# Redesigning an antibody against a Nocardia ADF-H domain protein

An acidic surface is a hard place to bind. Carboxylates are well solvated, and an antibody that covers them has to replace their water with hydrogen bonds or counter-charges. This site, on an ADF-H domain-containing protein from Nocardia, posed that problem with a complication: arginines and a few nonpolar side chains lay among the acids.

The target sequence: MHLSLDSAHGELDDFLADRVPNRYVRLRLRDEHTISPMDDGVAASFDDLLDDLPEAEACWVLVHFGYADSDGDRIIEPVILSWAPPAMRGSAGAQLVLGARDIALRLTEPVPQILLTRRMSHQDVAQFLRSRH

The starting antibody Fv: VH: DVQLQESGPSLVKPSQTLSLTCSVTGDSITNYAWSWIRKFPGNRLEYMGYVSVRGNTNYNPSLKSRISITRDTSKNQYYLDLNSVTTEDTATYYCANRNGNYWGQGTLVTVSA VL: DIVLTQSPATLSVTPGNSVSLSCRASQSIKNLLHWYQQKSHESPRLLIKFASRLLSGIPSRFSGSGSGTDFTLSINSVETEDFGMYFCQQALRAIFTFGGGTKLEIK

Predicted starting complex, target first:
């Protein structure tokens, strides 16, 4: 079963075209079948992006994540951050994974998914991404 | 469809506190960061500050000692308090989400003796 | 402290003609510039994000360009509904700043 991204094509295309650190699109499940945008922007820092994770909804945050790789070279790569507030964590997990798959299929390149917790930092995400390479 | 509505007094005396409410419908205020912006006579816009989803605030340094932005999530409202106003605080006040997609209609507040 | 300088302060145009509005930043803000329109008695309306990204529902006669310090909003074939104020806004810093505005008025 695939979730519809018809209402988000513009935001996703703009995201892929604008490759700057902390450029983001927030997406949510609008109903059982549809992923729609919440907003988009550029966060001043990754920590500011985490500060704005919704408290009442699960969401996906597409972000151009900037970090230094293991050789010290600066990388900016797209990442899907999957988020559920603590109150929804048990019920949202499968939908977050399936939606991230459908978002990744819509994108023109491989994009890793990271299941966020409230306590993950920029360094935690960077370390995860380094370990995949 | 997210909608915002400012409410509060239209006339405030100098040295008093200006207090405004933004009522939000169509979404939970816990899903966005929320801002206050004002437009002075002469069409100058000033970004006053915002409250993040987690309740953290950032204020324009020019206002930092006088401004407070707070929320009541049970009412789906957020607020502006501006202390010790002068006639220079006369402006149209807008609530908006931080990214600028949704704006209230604006409310003119006049500070006059 | 990022200052945005808009020029001209007032631009008079006959409907059907094309115009360009300028916004200059006191330091580089990359592409982190937004354009708003505000008509009389209305709230600001976001037109363009990130210098060049036209919002859904905004007529295609509007376009934006520039990066760094020099930015331009262009309106092809101005219509009578386009008259009003236009503001640029930087989004590089946590506290945004606005330009002084350009008033677009009928010639």
């Amino acid at each position: 079963m695939h979730l519809s991204l018809d209402s988000a094509h513009g935001e996703l295309d703009d995201f892929l075209a604008d490759r700057v650190p902390n450029r983001y699109v927030r997406l949510r499940l609008r109903d059982e079948h549809t992923i729609s945008p919440m907003d988009d922007g550029v966060a001043a820092s990754f920590d500011d992006l985490l500060d704005d994770l919704p408290e009442a909804e699960a969401c996906w945050v597409l972000v151009h994540f900037g970090y230094a790789d293991s050789d010290g070279d600066r990388i900016i790569e797209p990442v899907i951050l999957s988020w559920a507030p603590p109150a929804m964590r048990g019920s949202a997990g499968a939908q977050l994974v399936l939606g991230a798959r459908d978002i990744a299929l819509r994108l023109t390149e491989p994009v890793p998914q990271i299941l966020l917790t409230r306590r993950m930092s920029h360094q935690d995400v960077a370390q995860f991404l380094r370990s995949r390479h | 469809d997210v909608q915002l509505q400012e409410s509060g007094p239209s006339l405030v005396k100098p040295s008093q506190t200006l207090s405004l409410t933004c009522s939000v419908t169509g979404d939970s205020i816990t899903n966005y960061a929320w801002s206050w912006i004002r437009k002075f006579p002469g069409n100058r816009l000033e970004y006053m500050g915002y409250v993040s989803v987690r309740g953290n605030t950032n204020y324009n340094p020019s206002l930092k000692s006088r401004i407070s932005i707070t929320r009541d999530t049970s009412k789906n409202q957020y607020y502006l308090d501006l202390n010790s106003v002068t006639t220079e605080d006369t402006a149209t006040y807008y609530c908006a989400n931080r990214n600028g997609n949704y704006w209230g209609q604006g409310t003119l507040v006049t500070v006059s003796a | 402290d990022i200052v945005l300088t808009q020029s001209p302060a007032t631009l008079s145009v006959t409907p059907g003609n094309s115009v360009s509005l300028s916004c200059r930043a006191s330091q580089s803000i990359k592409n982190l510039l937004h354009w708003y329109q505000q008509k009389s008695h209305e709230s600001p309306r976001l037109l363009i994000k990130f210098a060049s990204r036209l919002l859904s529902g905004i007529p295609s006669r509007f376009s934006g360009s520039g990066s760094g310090t020099d930015f331009t909003l262009s309106i092809n074939s101005v219509e009578t509904e386009d008259f009003g104020m236009y503001f640029c806004q930087q989004a590089l810093r946590a506290i945004f700043t606005f330009g002084g505005g350009t008033k677009l008025e009928i010639k």

Residues are numbered sequentially along each chain, not by an antibody numbering scheme. Every structure and binding outcome here was predicted by computer, and none was measured. Each step made its substitutions in the parent sequence, the best design up to that point, and was compared with it.

Step 1. Heavy-chain V53→T and R54→E sent computed binding sharply down. The variant had no reliable pose. In the parent's CDR-H2, V53 had rested against target D52, P54 and E55, while R54 lay along target D51. A glutamate among those acids may have been repelled, though the threonine could share the blame.

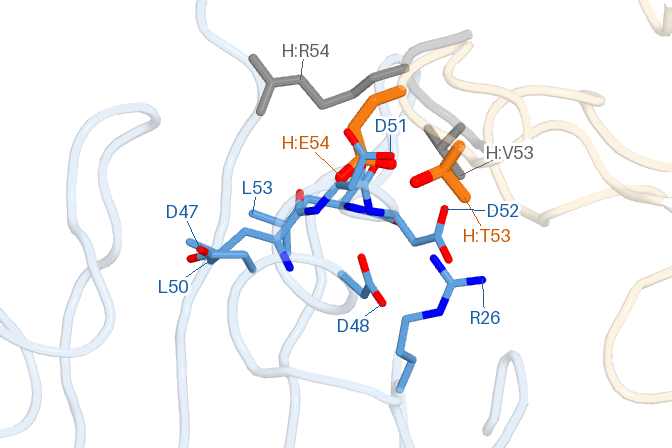
Heavy-chain V53→T and R54→E laid onto the parent's pose near target D51 and D52, with old side chains gray, new ones orange and target residues blue. Here and below, any dashes link polar atoms that lie close in one sampled model; the description keeps to bonds found in a majority of the models.

Step 2. Heavy-chain N31→Y with S52→Y was predicted to be very damaging. N31 had fitted against target M38 and P54 and hydrogen-bonded to R26 and E57, while S52 only grazed target D51 and D52. Two large rings may not have fitted, but the complex was too uncertain to show it.

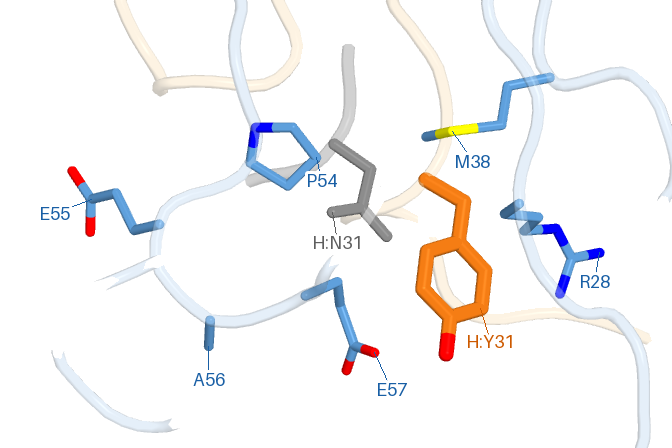
Heavy-chain N31→Y with target M38, P54 and E57.

Step 3. Heavy-chain Y102→H and light-chain R53→Y were computed to be strongly unfavorable. No dependable complex emerged. Y102 had only brushed target M38, but R53 had formed a salt bridge with target D14. Tyrosine cannot replace that charge, making it the likelier culprit.

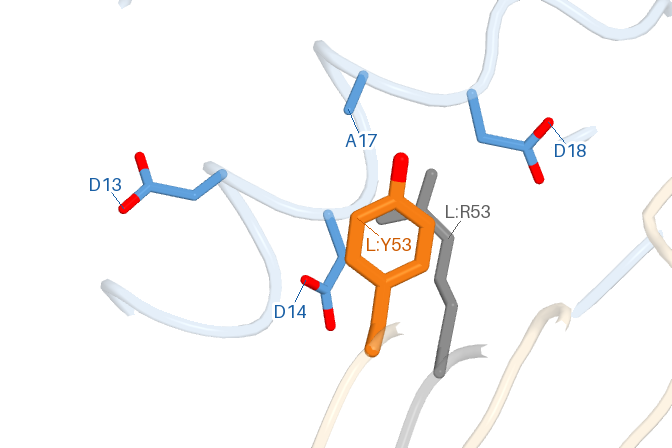
Light-chain R53→Y with target D14 and D18.

Step 4. With heavy-chain T30→R and N31→K, computed binding fell steeply. The parent's T30 had made a backbone hydrogen bond with target E55, next to the contacts of N31. The variant could not be placed reliably. Although target E55 and E57 were close, so were R26 and R28, which may have repelled the new cations.

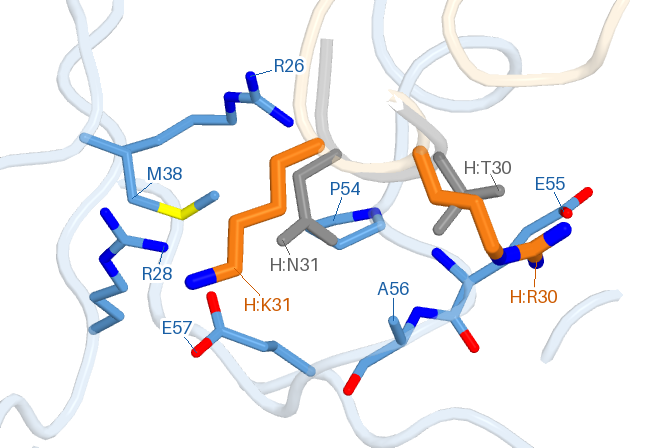
Heavy-chain T30→R and N31→K laid onto the parent's pose near target R26, R28, E55 and E57.

Step 5. Heavy-chain N31→D and Y32→R, together with light-chain F50→W, were predicted to do severe damage. Besides N31, this replaced two contacting rings: Y32 against target M38 and D39, and F50 against target R23, G41 and V42. Without a trustworthy pose, the effects of charge and size could not be separated.

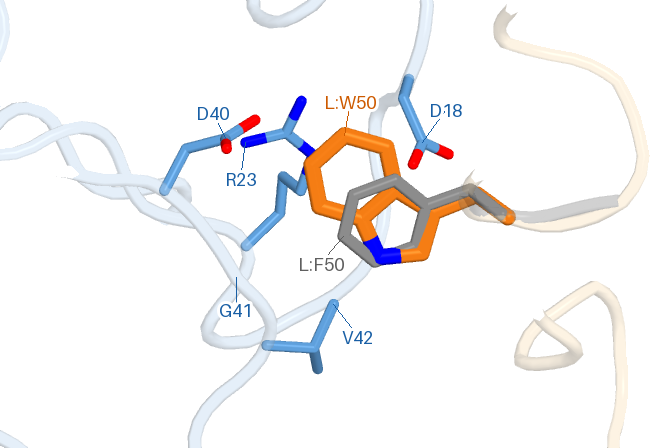
Light-chain F50→W laid onto the parent's pose near target R23, G41 and V42.

Step 6. Heavy-chain V53→A and N58→H raised computed binding greatly. Alanine gave up valine's contacts with target P54 and E55 but stayed against D52, keeping the backbone hydrogen bond to it. H58 lightly touched target D48 and D51, where asparagine had made no steady contact. The smaller residue may have let the loop settle, though these modest changes hardly explained so large a gain. Both substitutions entered the parent sequence.

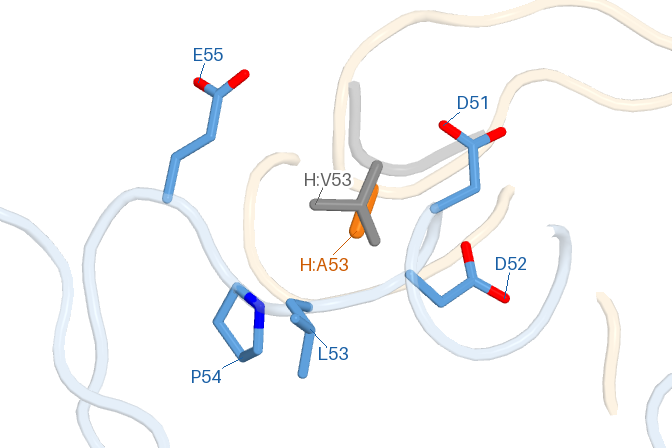
Heavy-chain V53→A with target D52, P54 and E55.

Step 7. Heavy-chain T30→V plus A53→R was computed to be highly unfavorable. R53 kept the bond to target D52 but brought its charge close to target R26, and V30 lost hold of target E55. The pose shifted, and despite new contacts elsewhere, heavy-chain D27 and N31 lost their links to target R28 and R26. Repulsion between the arginines may have contributed.

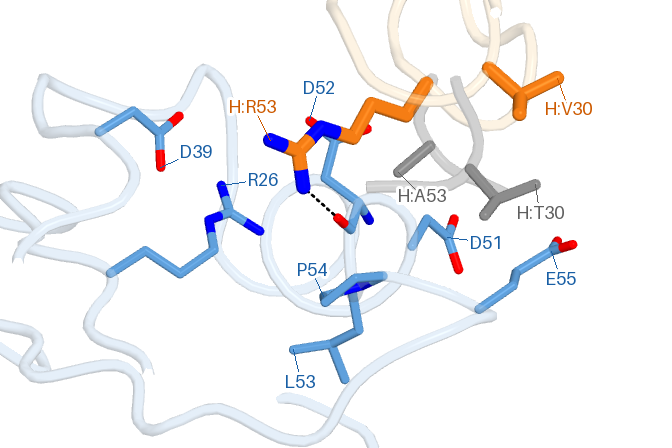
Heavy-chain T30→V and A53→R with target R26, D52 and E55.

Step 8. Heavy-chain N101→R and light-chain A94→R were predicted to be advantageous. In CDR-L3, A94 had just reached target A44, whereas the longer arginine formed a salt bridge with target D48. Heavy-chain position 101 made no steady contact before or after. The new ion pair was the plausible source of the gain, which came even as heavy-chain N99 and light-chain K49 lost hydrogen bonds to the backbone of target D40. Both arginines were carried forward.

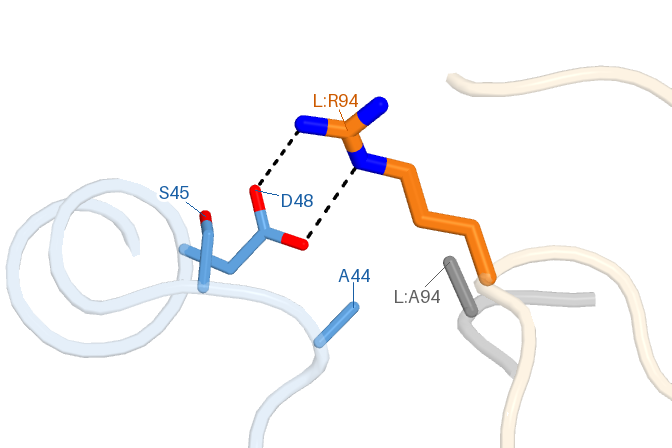
Light-chain A94→R with target A44 and D48.

Step 9. Heavy-chain T30→G and A53→V, with light-chain N31→S, left computed binding about level. Glycine kept the backbone bond to target E55, which needs no side chain. Valine regained target P54 and E55, while the serine lost asparagine's hydrogen bond to target D18 and heavy-chain S52 let go of target D51. Gains and losses may have cancelled, and the parent sequence stood.

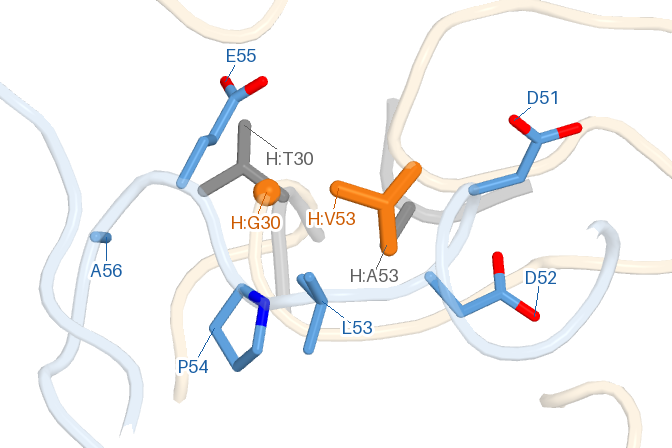
Heavy-chain T30→G and A53→V with target D52, P54 and E55.

Step 10. Computed binding dropped far with heavy-chain S52→R and light-chain R94→Y. R52 traded serine's hydrogen bond to target D51 for salt bridges with target D48 and D52, while Y94 made no steady contact. Next door, heavy-chain A53 and R54 lost hydrogen bonds to target D52 and L53. The new ion pairs apparently could not repay a disturbed CDR-H2 and the missing light-chain bridge.

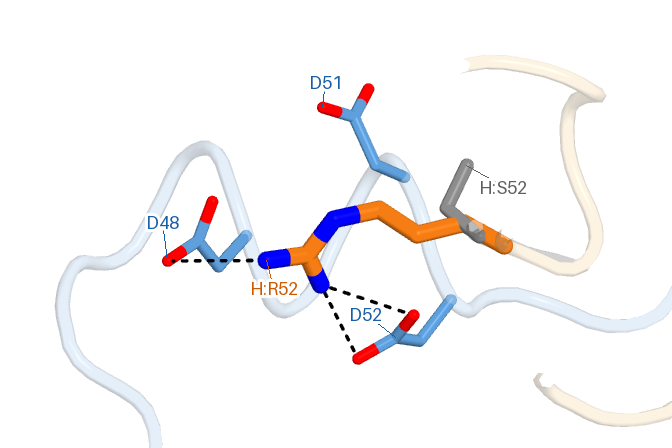
Heavy-chain S52→R with target D48, D51 and D52.

Step 11. Heavy-chain S28→L and Y32→Q were computed to be unfavorable. Leucine, like serine, only skimmed target A56. Glutamine abandoned the ring's place against target M38 and D39, and heavy-chain D27 and N31 lost their bonds to target R28 and R26. The ring may have been steadying CDR-H1 as a whole.

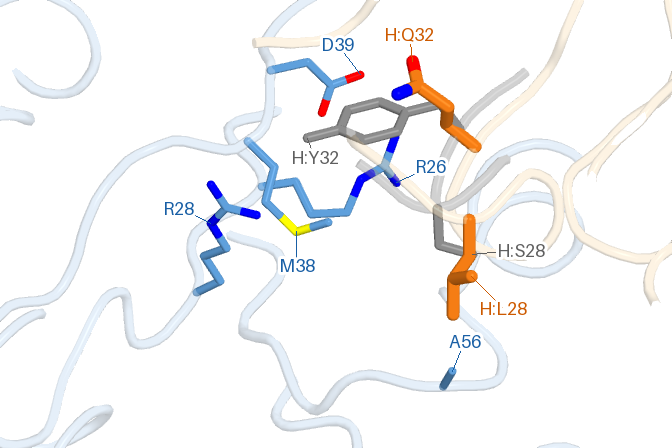
Heavy-chain S28→L and Y32→Q with target M38, D39 and A56.

Step 12. Heavy-chain D27→Q with A53→K lowered computed binding drastically. Glutamine removed the charge that had paired with target R28, and lysine put a long cation where arginine had approached target R26 in step 7. Either could have hurt, and the pose was too doubtful to say which.

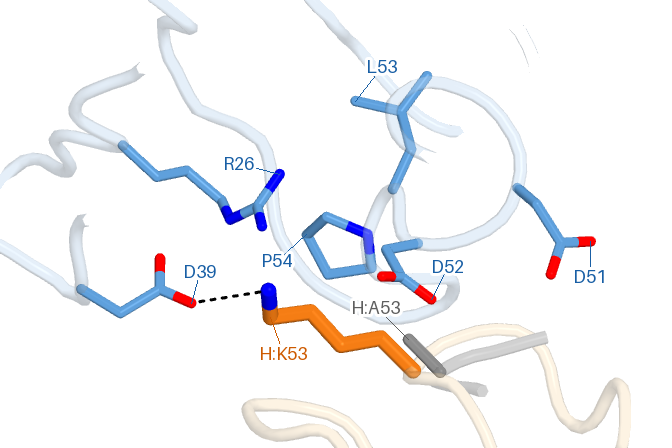
Heavy-chain A53→K with target R26 and D52.

Step 13. Heavy-chain Y32→L and A53→N were predicted to be badly damaging. Leucine still met target D39 but no longer M38, and asparagine hydrogen-bonded to the backbone of target D52. Meanwhile heavy-chain N31 lost its bond to target R26, and R54 lost its backbone pairing with target D51. As in step 11, losing the ring coincided with a looser CDR-H1.

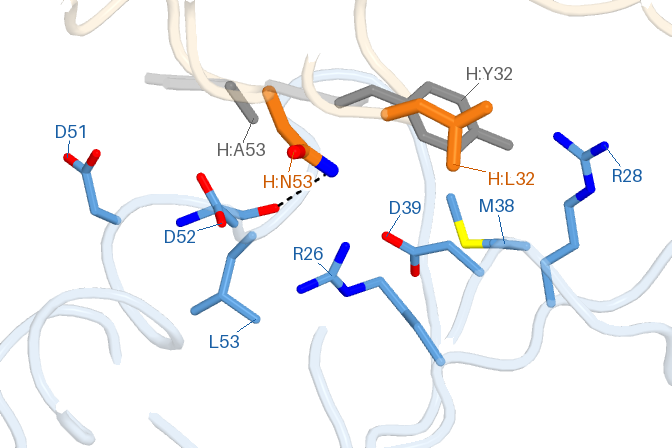
Heavy-chain Y32→L and A53→N with target M38, D39 and D52.

Step 14. Heavy-chain T30→S, A53→T and R54→E took computed binding a long way down. Serine preserved the contacts with target E55, and threonine hydrogen-bonded to the target backbone from D51 to L53. Glutamate found a salt bridge with target R118 but also sat near the like charge of D51, and heavy-chain R71 lost its bridge to target E55. Repulsion again seemed likely, although E54 was never tested apart from T53.

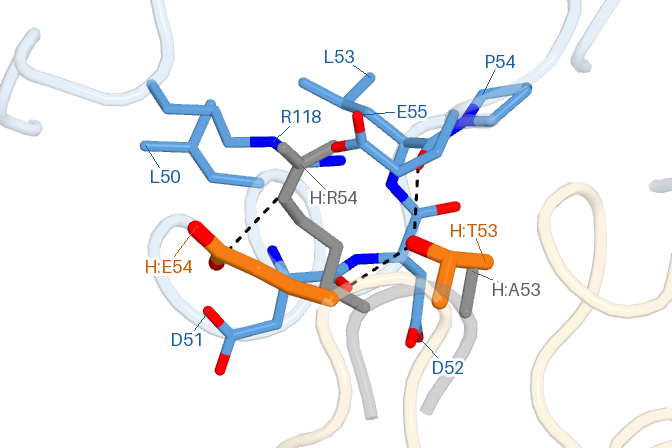
Heavy-chain A53→T and R54→E with target D51, D52, L53 and R118.

Step 15. Heavy-chain R98→K, light-chain K30→Y and light-chain L32→V were computed to be favorable. In CDR-L1, lysine had made no steady contact, but tyrosine lay against target V20 and P21. Valine kept leucine's contact with target V42, and heavy-chain position 98 still had no steady partner. New salt bridges joined heavy-chain R54 to target E55, light-chain K49 to target E11, and light-chain R53 to target D18. Covering the nonpolar patch probably helped, though no substitution was tested alone. All three joined the parent sequence.

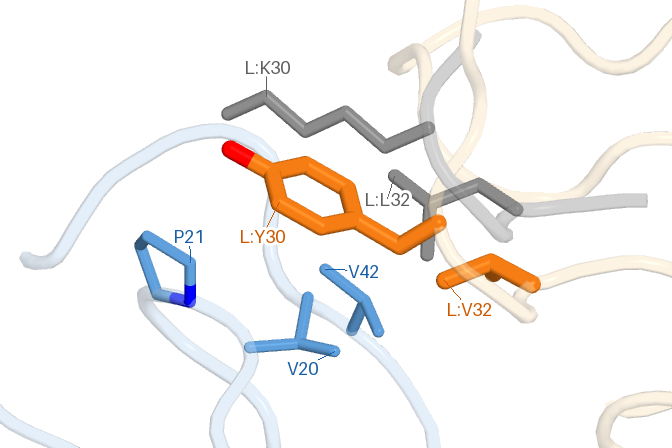
Light-chain K30→Y and L32→V with target V20, P21 and V42.

Step 16. Heavy-chain S52→L, with light-chain Y30→F and L92→Q, was predicted to be tolerated, without gain. Leucine leaned against target D51 and D52 in place of serine's hydrogen bond, and heavy-chain N56 also lost its bond to D51. Light-chain position 92 still only grazed target V42. Phenylalanine covered target V20 and P21 as tyrosine had, suggesting that the hydroxyl was dispensable. The parent sequence was kept.

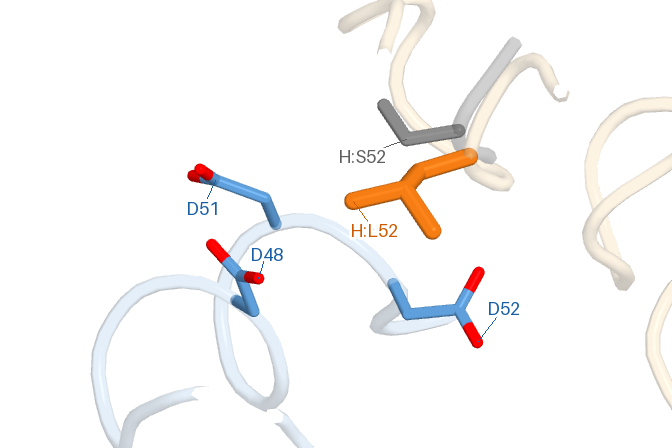
Heavy-chain S52→L with target D48, D51 and D52.

Step 17. Heavy-chain Y32→F and N99→R, plus light-chain Y30→F, made little difference to computed binding. F32 held the ring's place against target M38 and D39. Where N99 had been marginal, arginine lay along target Y24, D39 and G41, hydrogen-bonding to Y24 and the backbone of V42. Those additions may have been offset as light-chain F30 lost target P21 and light-chain K49 lost its bridge to target E11. The parent sequence stayed unchanged.

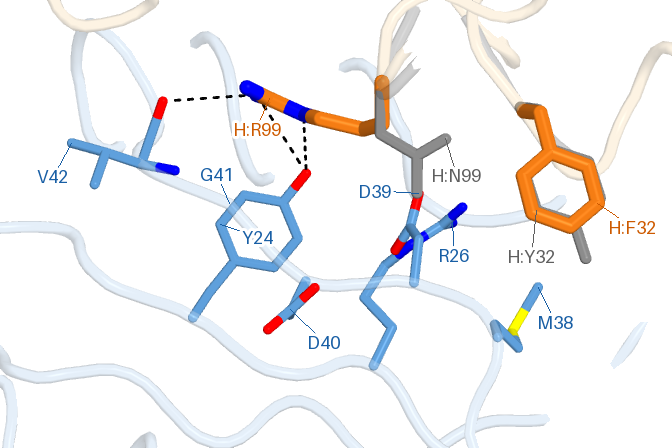
Heavy-chain Y32→F and N99→R with target Y24, M38, D39 and V42.

The best design overall came from step 15. It carried heavy-chain V53→A, N58→H, R98→K and N101→R, and light-chain K30→Y, L32→V and A94→R. Its modelled interface was confident, and its predicted binding was far better than the starting antibody's.

The final sequence: VH: DVQLQESGPSLVKPSQTLSLTCSVTGDSITNYAWSWIRKFPGNRLEYMGYVSARGNTHYNPSLKSRISITRDTSKNQYYLDLNSVTTEDTATYYCANKNGRYWGQGTLVTVSA VL: DIVLTQSPATLSVTPGNSVSLSCRASQSIYNVLHWYQQKSHESPRLLIKFASRLLSGIPSRFSGSGSGTDFTLSINSVETEDFGMYFCQQALRRIFTFGGGTKLEIK

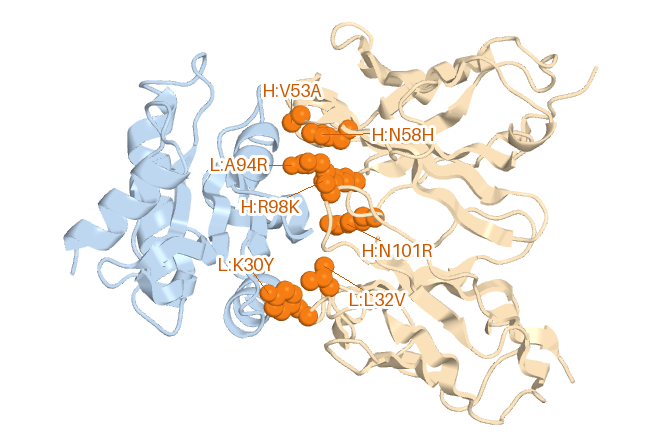
The whole final complex, with the target pale blue, the antibody pale orange and side chains that differ from the start as orange spheres.

What did this target want? With the caution that substitutions were always tested in groups, the predictions favored cations aimed at particular acids: light-chain R94 at target D48, light-chain R53 at D14 and D18, light-chain K49 at E11 and D40, and heavy-chain R54 at E55. They favored aromatic rings at heavy-chain 32 over target M38 and D39, and at light-chain 30 over target V20 and P21, with tyrosine or phenylalanine serving at either. The best design also kept light-chain F50 against target R23 and G41, and an aliphatic residue at light-chain 32 against target V42.

In the heavy-chain loops, the predictions favored preserving backbone hydrogen bonds to the target's D51 to E55 stretch, with a small nonpolar residue at 53 and an uncharged serine or leucine at 52. Heavy-chain D27 and N31 were best left facing target R28 and R26. The changes to avoid were those seen in variants with lower computed binding: an acid at heavy-chain 54, polar or charged residues at heavy-chain 53, loss of the ring at heavy-chain 32, and long cations at heavy-chain 30, 31 or 52, however acidic the surroundings looked.